A Dabb family protein from Eubacteriales, possibly represented here by a single domain, poses a mixed chemical problem for a binder. On the face considered here, helices contribute greasy side chains (L75, V76, L81, F88) interspersed with charged ones (E72, K82, R84, E85). A neighboring strand adds R94, I95, V96, V97 and D98, and K12 lies in a loop. A binder must therefore bury hydrophobic surface while answering charges of both signs, often within one side chain's reach of each other.

Target: MMITHVVFFKMKSEALGKTGNENAQELAEKFQKISEKIPGVISTETGHNYNREERFYDMCLNQKFESKEALEKYLVHPLHLKVREFVFQVIDHRIVVDYEFH

The binder was a nanobody, a single antibody domain that makes contact mainly through three loops, CDR1, CDR2 and CDR3. Its residues, like the target's, are numbered sequentially along the chain shown, not by an antibody scheme.

Starting design: QVQLQESGGGLVQAGGSLRLSCAASERSFRIVFMGWFRQAPGREREFLAQIHWRGGVPYYAESVKDRTTISRDNAKNTVYLEMNNLNADDTGIYFCAAEVYDRSLGNIRIEYWGQGTQVTVSS

In silico complex, binder last:
């Protein structure tokens, strides 16, 4: 059973001397880069919400993994943990949905 | 809803150590990560450490990794933070956070935060 991992991010309006939009772009790039280096990641797609009203989420991460085990290894991988530190600095909050597929 | 209860804060001598604990009440959820953050007066909340609830090595912020240990006790749903060689810059409110799958929200993974515990380092 493969896994789809979906994350919606709400960015802080400003963090680390940058706007939420700038930090969202940097975050998307960081996820793309680590996905190329971590085994078991089938695909990684990022999208920025074209609707910019404050009540909407700002960015979506959509990743597919070979298995639950691949997702678990990704979550604790040093490269991902480093990205999580950046996430903590730049986001207001997030929600995550993980589900199985064939 | 998850309730997180920090304890172990208070007044500490410079050069001393702190040991904090944070217990999570379990209802309709499964813990994935727990972590510690702090907020000094007039500063933004900063990440200190996190630990995966089932495996992997703990992860530490570079600024504190040499003197900080995060650990867990799964039977008690409790995460711990130990920090040694304290100085005045370590004064602040220390927060526990948990990343969980919350059954009441359709098993969406979200973060819950404790109320924080004050640590004050005196010289």
């Amino acid at each position: 059973m493969m896994i789809t991992h979906v994350v919606f991010f709400k960015m802080k309006s400003e963090a680390l001397g940058k706007t939420g939009n700038e930090n969202a772009q940097e975050l998307a790039e960081k996820f793309q880069k680590i996905s190329e280096k971590i085994p078991g990641v089938i695909s990684t797609e990022t999208g920025h919400n074209y609707n910019r009203e404050e009540r909407f989420y700002d960015m979506c991460l959509n990743q597919k993994f070979e298995s639950k085990e691949a997702l678990e290894k990704y979550l604790v991988h040093p490269l991902h943990l480093k990205v999580r530190e950046f996430v903590f600095q730049v986001i207001d909050h997030r929600i995550v949905v993980d589900y199985e597929f064939h | 809803q998850v309730q997180l209860q920090e304890s172990g804060g208070g007044l500490v001598q410079a050069g001393g150590s702190l040991r904090l604990s944070c217990a999570a009440s379990e209802r309709s959820f499964r813990i994935v990560f727990m972590g510690w953050f702090r907020q000094a007066p007039g500063r933004e909340r900063e990440f200190l450490a996190q630990i995966h609830w089932r495996g992997g090595v703990p992860y530490y912020a570079e600024s504190v990794k040499d003197r900080t240990t995060i650990s867990r006790d799964n039977a008690k749903n409790t995460v711990y933070l130990e920090m040694n060689n304290l100085n005045a810059d370590d004064t602040g409110i220390y927060f526990c956070a948990a990343e969980v799958y919350d059954r009441s929200l359709g098993n969406i993974r979200i973060e819950y935060w404790g109320q924080g515990t004050q640590v004050t380092v005196s010289s």

In the starting model, F33 of CDR1 packed against target L75, L81 and R84. From CDR2, Q50 hydrogen-bonded to R84, H52 to E72 and Y59 to E85. CDR3 supplied two acids, E99 and E111, facing the target's arginines, while R109 lay along the strand at V96 and D98. Framework residues F37, F47 and E44 completed the contact. The structures came from modeling, and every effect on binding described below is a prediction drawn from them, not a measurement.

The first round placed a large aromatic side chain in CDR2 with the substitution G55F. Against the target, the G55F form was predicted to perform better than the starting design, and it became the working design. G55 had made only marginal contact with target V76, whereas F55 packed against both E72 and V76. Nearby, binder R54 formed a salt bridge with E69 and V57 packed on V76. The likely reason is that the phenyl ring covered hydrophobic surface that glycine, having no side chain, had left open.

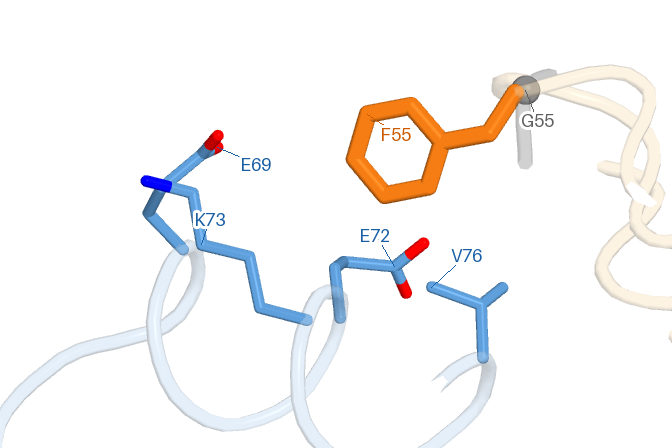
G55F in CDR2, with the old side chain in gray, the new one in orange and target residues E69, E72, K73 and V76 in blue. Dashes in these pictures mark polar contacts in a single prediction; some don't hold up in repeat predictions, and the text doesn't count them.

The next round shortened an acid in CDR3, E99D. In this model, E99D appeared to leave the binder better at binding the target, and it was carried forward. D99 kept the salt bridges that E99 had made with target R84 and R94, so the charge pairing itself did not change. What did change was nearby: binder I110 now packed on I95, although R109 also came close to the like-charged R84 and R94. The shorter acid may have suited the loop better, but the contacts offer only indirect support for that.

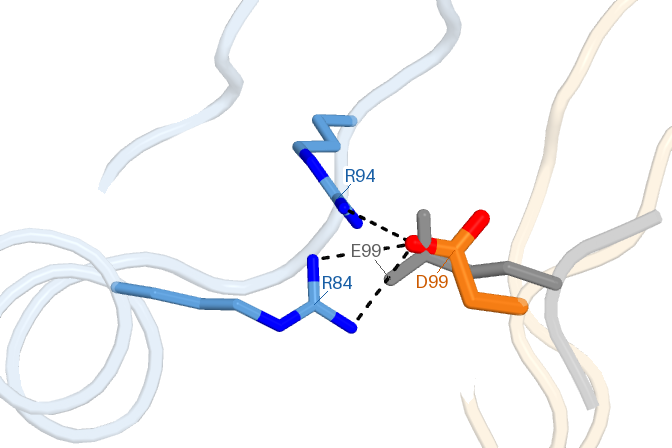
E99D in CDR3, shown with target residues R84 and R94.

F29S then exchanged an aromatic residue in CDR1 for a small polar one. When F29S was modeled, the predicted strength of the complex was essentially unaffected, and the working design stayed as it was. Neither F29 nor S29 held a steady contact with the target, which is consistent with a position that contributes little directly to binding.

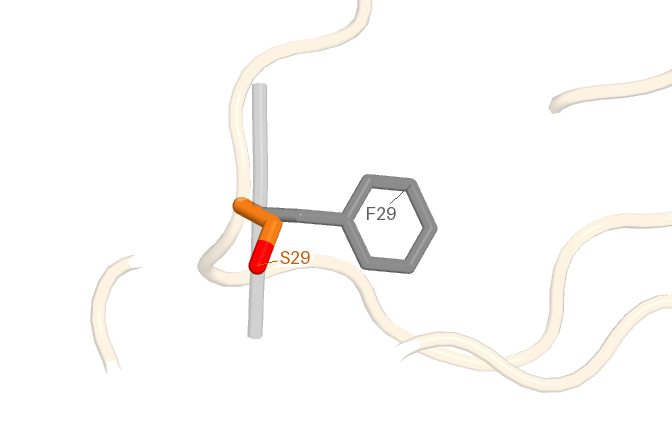
F29S in CDR1, where no target residue lies close enough to be drawn.

In CDR3, R109S replaced a long, positively charged side chain with a short, neutral one. The prediction classed R109S as strongly affinity-reducing, so it was set aside. S109 kept the backbone hydrogen bond with target V96 and still packed there, and it no longer placed a positive charge near R84 and R94. New contacts even appeared elsewhere, including a salt bridge from binder R30 to E72. The packing of I110 on I95, however, was lost. Serine's small size may have left the strand poorly covered, though the contacts do not fully account for so large a drop.

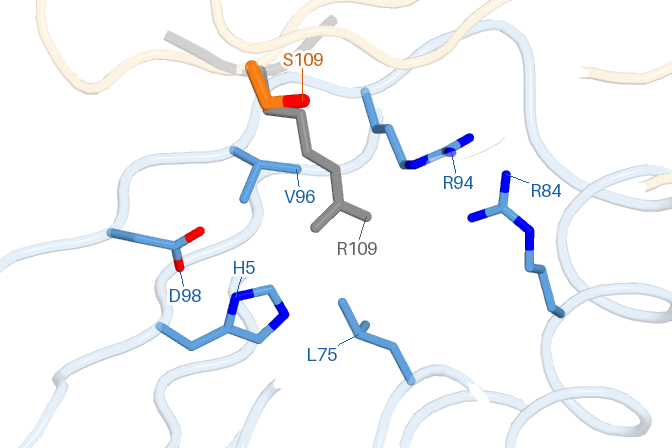
R109S in CDR3, shown with target residues H5, L75, R84, R94, V96 and D98.

Q50Y put an aromatic ring in CDR2 in place of an amide. Against the target, the Q50Y form was predicted to perform far worse than the working design, which was retained. Q50 had hydrogen-bonded to R84 and packed on it. Y50 still packed on R84, added L81 and F88, and hydrogen-bonded to the backbone of L81, but the polar bond to R84 was gone. The added hydrophobic contact apparently did not make up for that loss, or for the strain of fitting a bulkier residue.

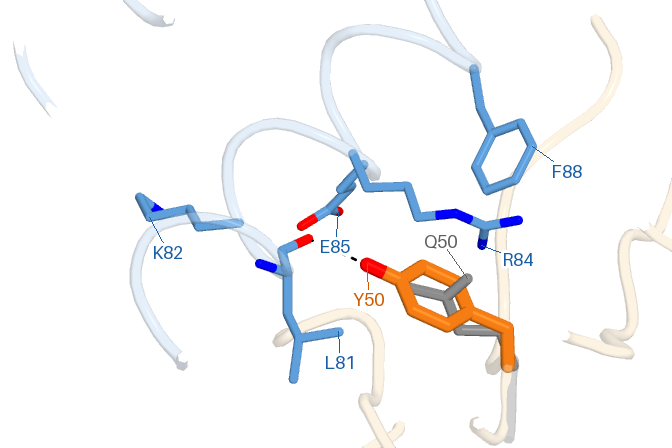
Q50Y in CDR2, shown with target residues L81, K82, R84, E85 and F88.

The following round returned to position 109 with R109Y, a large aromatic residue. In this model, R109Y appeared to leave the binder much worse at binding the target, and the substitution was not kept. Y109 still packed on V96 but lost the backbone hydrogen bond there, and I110 again came away from I95. R30 once more gained a salt bridge with E72. Bulk without arginine's charge seems to have been a poor replacement at this point.

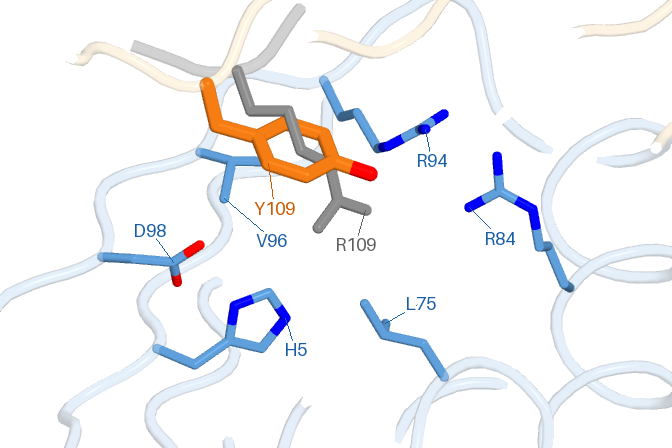
R109Y in CDR3, shown with target residues H5, L75, R84, R94, V96 and D98.

Y59K, in CDR2, exchanged an aromatic residue for a flexible, positively charged one. When Y59K was modeled, the complex was predicted to be greatly destabilized, and the working design stood. Y59 had packed on L81, K82 and E85 and hydrogen-bonded to E85. K59 formed a salt bridge with E85 but packed only on L81. The new ionic pair probably did not repay the loss of the ring's broad contact.

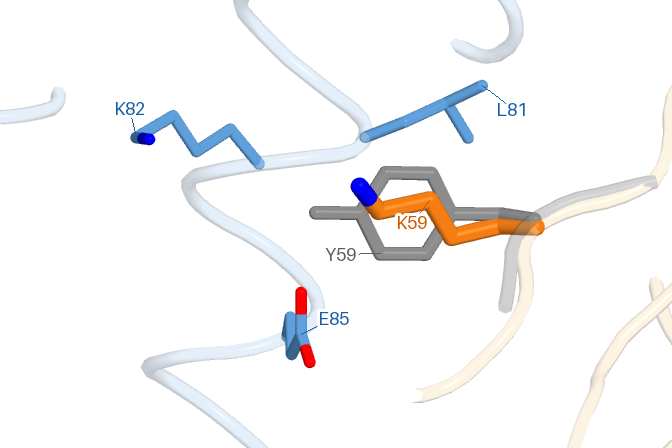
Y59K in CDR2, shown with target residues L81, K82 and E85.

F33L kept a hydrophobic side chain in CDR1 but removed its aromatic ring. The computed classification for F33L was strongly affinity-reducing, and F33 was retained. That ring had packed on L75, L81 and R84. The variant's model was too uncertain to show what L33 touched, so a contact-by-contact explanation is not available. Leucine's smaller, non-aromatic side chain may simply have filled the site less well.

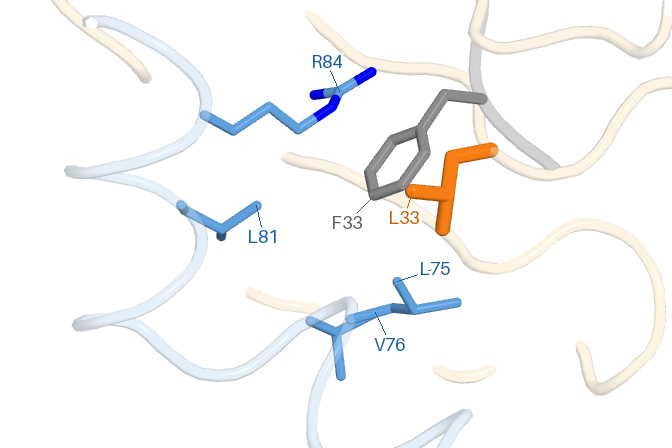
F33L in CDR1, shown with target residues L75, V76, L81 and R84.

Next door, V32A trimmed a side chain that had only a slight contact with target L75. Against the target, the V32A form was predicted to perform far worse than the working design, which went forward unaltered. A32 had no steady contact, and Y101, in CDR3, no longer packed on D98. The smaller side chain may have weakened support for the neighboring loop, but the few contacts lost do not explain the size of the effect.

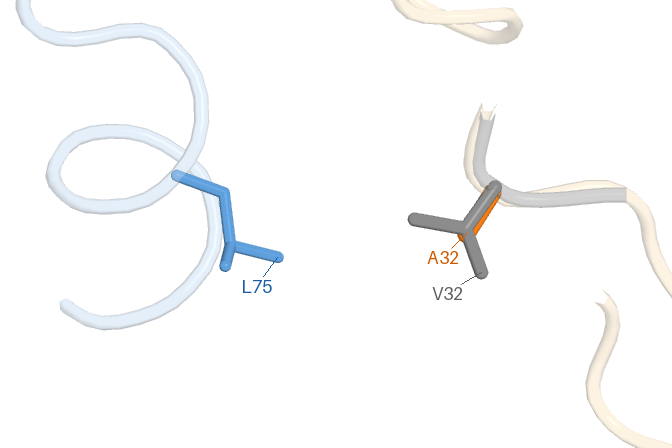
V32A in CDR1, shown with target residue L75.

D99R reversed the charge at a CDR3 position that faced two target arginines. In this model, D99R appeared to leave the binder far worse at binding the target, and D99 remained in place. The aspartate had formed salt bridges with R84 and R94. No reliable placement emerged for R99, but repulsion between like charges is the most probable reason.

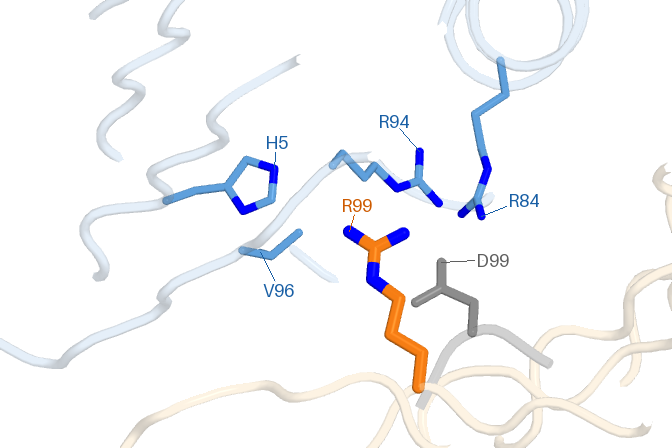
D99R in CDR3, shown with target residues H5, R84, R94 and V96.

R109M tested an unbranched, uncharged side chain at position 109. When R109M was modeled, the complex was predicted to be greatly destabilized, and the substitution was dropped. M109 kept both the backbone hydrogen bond and the packing at V96. Elsewhere, Y59 lost its packing on K82 and I110 its packing on I95. Hydrophobic length alone, it seems, could not stand in for arginine.

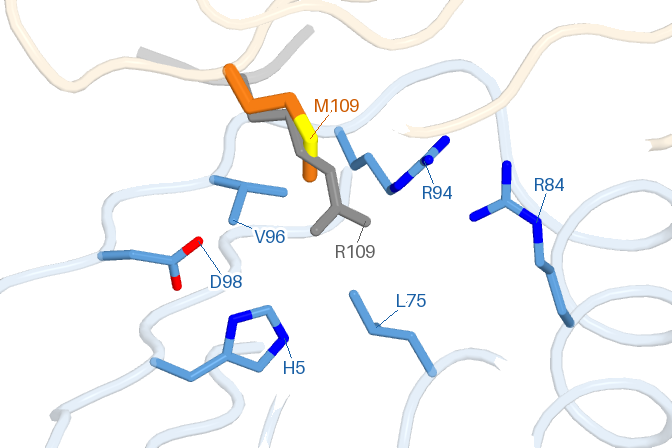
R109M in CDR3, shown with target residues H5, L75, R84, R94, V96 and D98.

Y101S removed an aromatic ring from CDR3 while keeping a hydroxyl group. The model classed Y101S as strongly affinity-reducing, and Y101 was kept. The tyrosine had hydrogen-bonded to D98 and packed on it, but S101 made no steady contact with the target. I110 also lost its packing on I95. Serine was probably too small to replace the contact at D98.

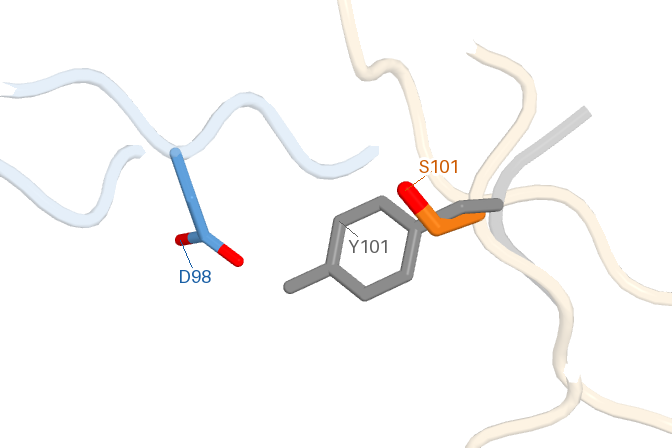
Y101S in CDR3, shown with target residue D98.

I110F enlarged the hydrophobic side chain that packed on I95. Against the target, the I110F form was predicted to perform far worse than the working design, so I110 stayed. The position of F110 could not be modeled with confidence, and its contacts are therefore unknown. The larger, rigid ring may not have fitted where isoleucine did.

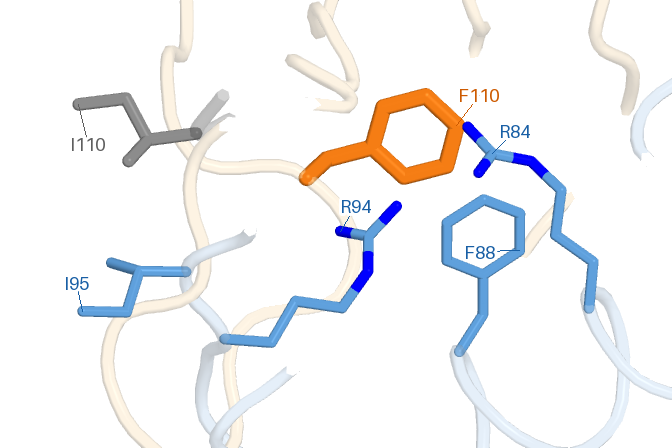
I110F in CDR3, with the variant laid onto the earlier design's pose and target residues R84, F88, R94 and I95 shown.

With R109K, position 109 kept its positive charge on a different side chain. In this model, R109K appeared to leave the binder much worse at binding the target, and it was not adopted. K109 preserved the backbone hydrogen bond and the packing at V96, while R30 gained a salt bridge with E72 and N107 a backbone hydrogen bond with D98. I110 lost I95 yet again. Positive charge alone was evidently not enough, and the listed contacts do not show what else arginine provided.

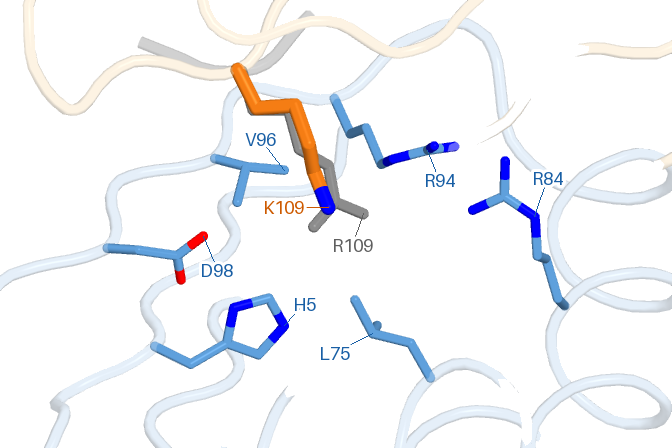
R109K in CDR3, shown with target residues H5, L75, R84, R94, V96 and D98.

R109I brought a branched hydrophobic residue to the same position. When R109I was modeled, the complex was predicted to be greatly destabilized, leaving the working design unchanged. I109 retained the backbone hydrogen bond and packing at V96, and N107 again gained its backbone bond with D98, but I110 no longer packed on I95. Matching a greasy strand residue with another greasy side chain did not, by this prediction, compensate for losing arginine.

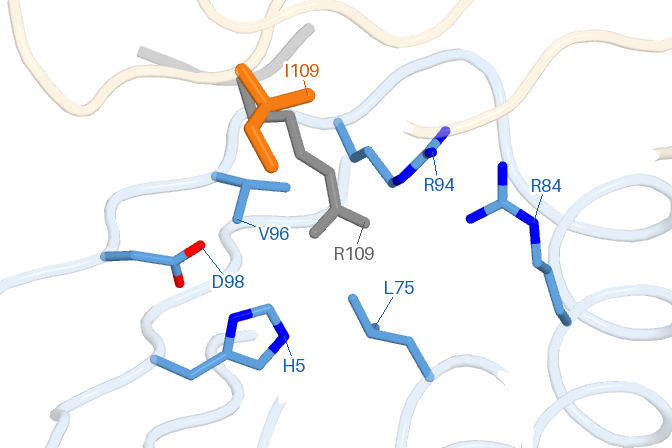
R109I in CDR3, shown with target residues H5, L75, R84, R94, V96 and D98.

Y59R set a longer, positively charged side chain at the CDR2 position facing L81, K82 and E85. Its predicted classification was strongly affinity-reducing, and Y59 was retained. R59 packed on L81 and K82 and formed a salt bridge with E85, but it also brought a positive charge close to K82. Binder F47 lost its packing on F88. As with lysine, pairing with E85 did not appear to replace what the aromatic ring had supplied.

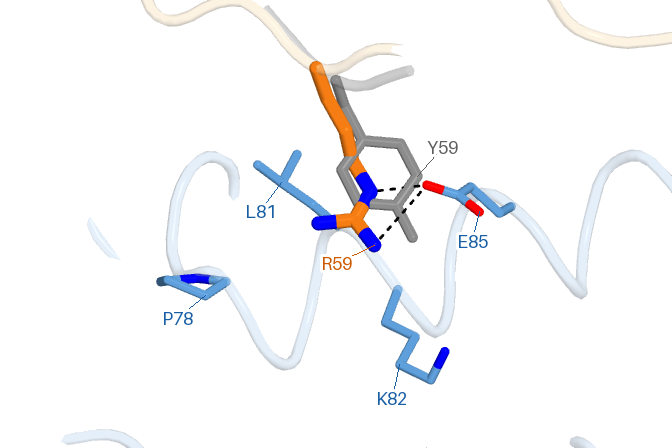
Y59R in CDR2, shown with target residues P78, L81, K82 and E85.

E111D shortened the second acid of CDR3. Against the target, the E111D form was predicted to perform better than the working design, and it replaced it. E111 had formed salt bridges with R84 and R94 and packed on R94. D111 kept the salt bridge and packing at R94, gave up the one with R84, and packed on F88, while F47 lost its own contact with F88. The shorter acid may have settled more closely against this mixed surface, though the exchange of contacts does not settle the matter.

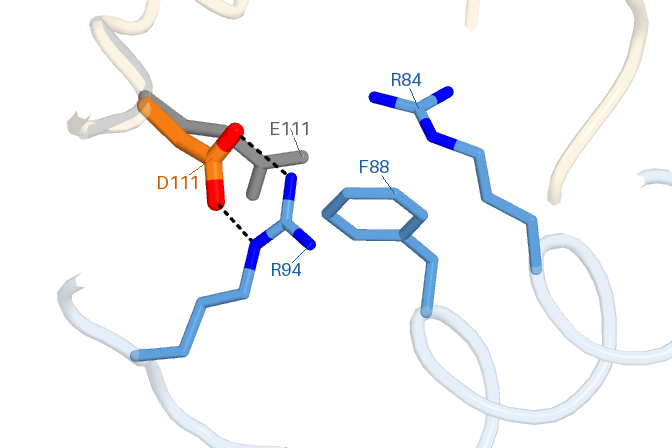
E111D in CDR3, shown with target residues R84, F88 and R94.

The best design overall therefore carried G55F/E99D/E111D and was predicted to bind far better than the starting design.

Final design: QVQLQESGGGLVQAGGSLRLSCAASERSFRIVFMGWFRQAPGREREFLAQIHWRFGVPYYAESVKDRTTISRDNAKNTVYLEMNNLNADDTGIYFCAADVYDRSLGNIRIDYWGQGTQVTVSS

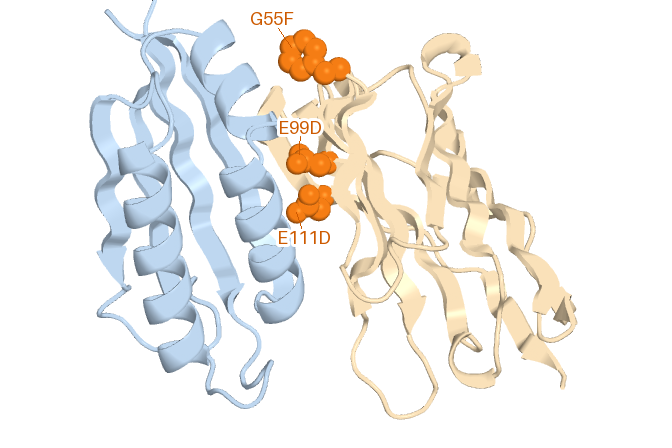
The whole final complex, with the target in pale blue, the binder in pale orange and the side chains that differ from the start as orange spheres.

For this target, the predictions favor a binder that sets aromatic side chains against the helices and short acids against the arginines. F33 and Y59 carry the helical contact around L75, L81 and E85, and neither leucine at 33 nor a basic residue at 59 was an adequate substitute. F55 extends that coverage to E72 and V76. Q50 is better left as a compact polar partner for R84 than enlarged to tyrosine.

In CDR3, aspartate is favored at both 99 and 111, where it meets R84 and R94 or R94 alone; a positive charge at 99 is to be avoided. Arginine is favored at 109 over serine, tyrosine, methionine, lysine and isoleucine. Since several of these kept the contacts at V96, those contacts are not sufficient, and the reason for arginine's advantage remains open. All five also lost the packing of I110 on I95, which suggests, without proving, that the two positions work together. Y101 is worth keeping for D98, and I110 should not be enlarged to phenylalanine. V32 matters more than its slight contact implies, whereas position 29 appears tolerant, at least of serine. F37, F47, E44 and H52 also touch the target, but none was varied, so their importance remains untested.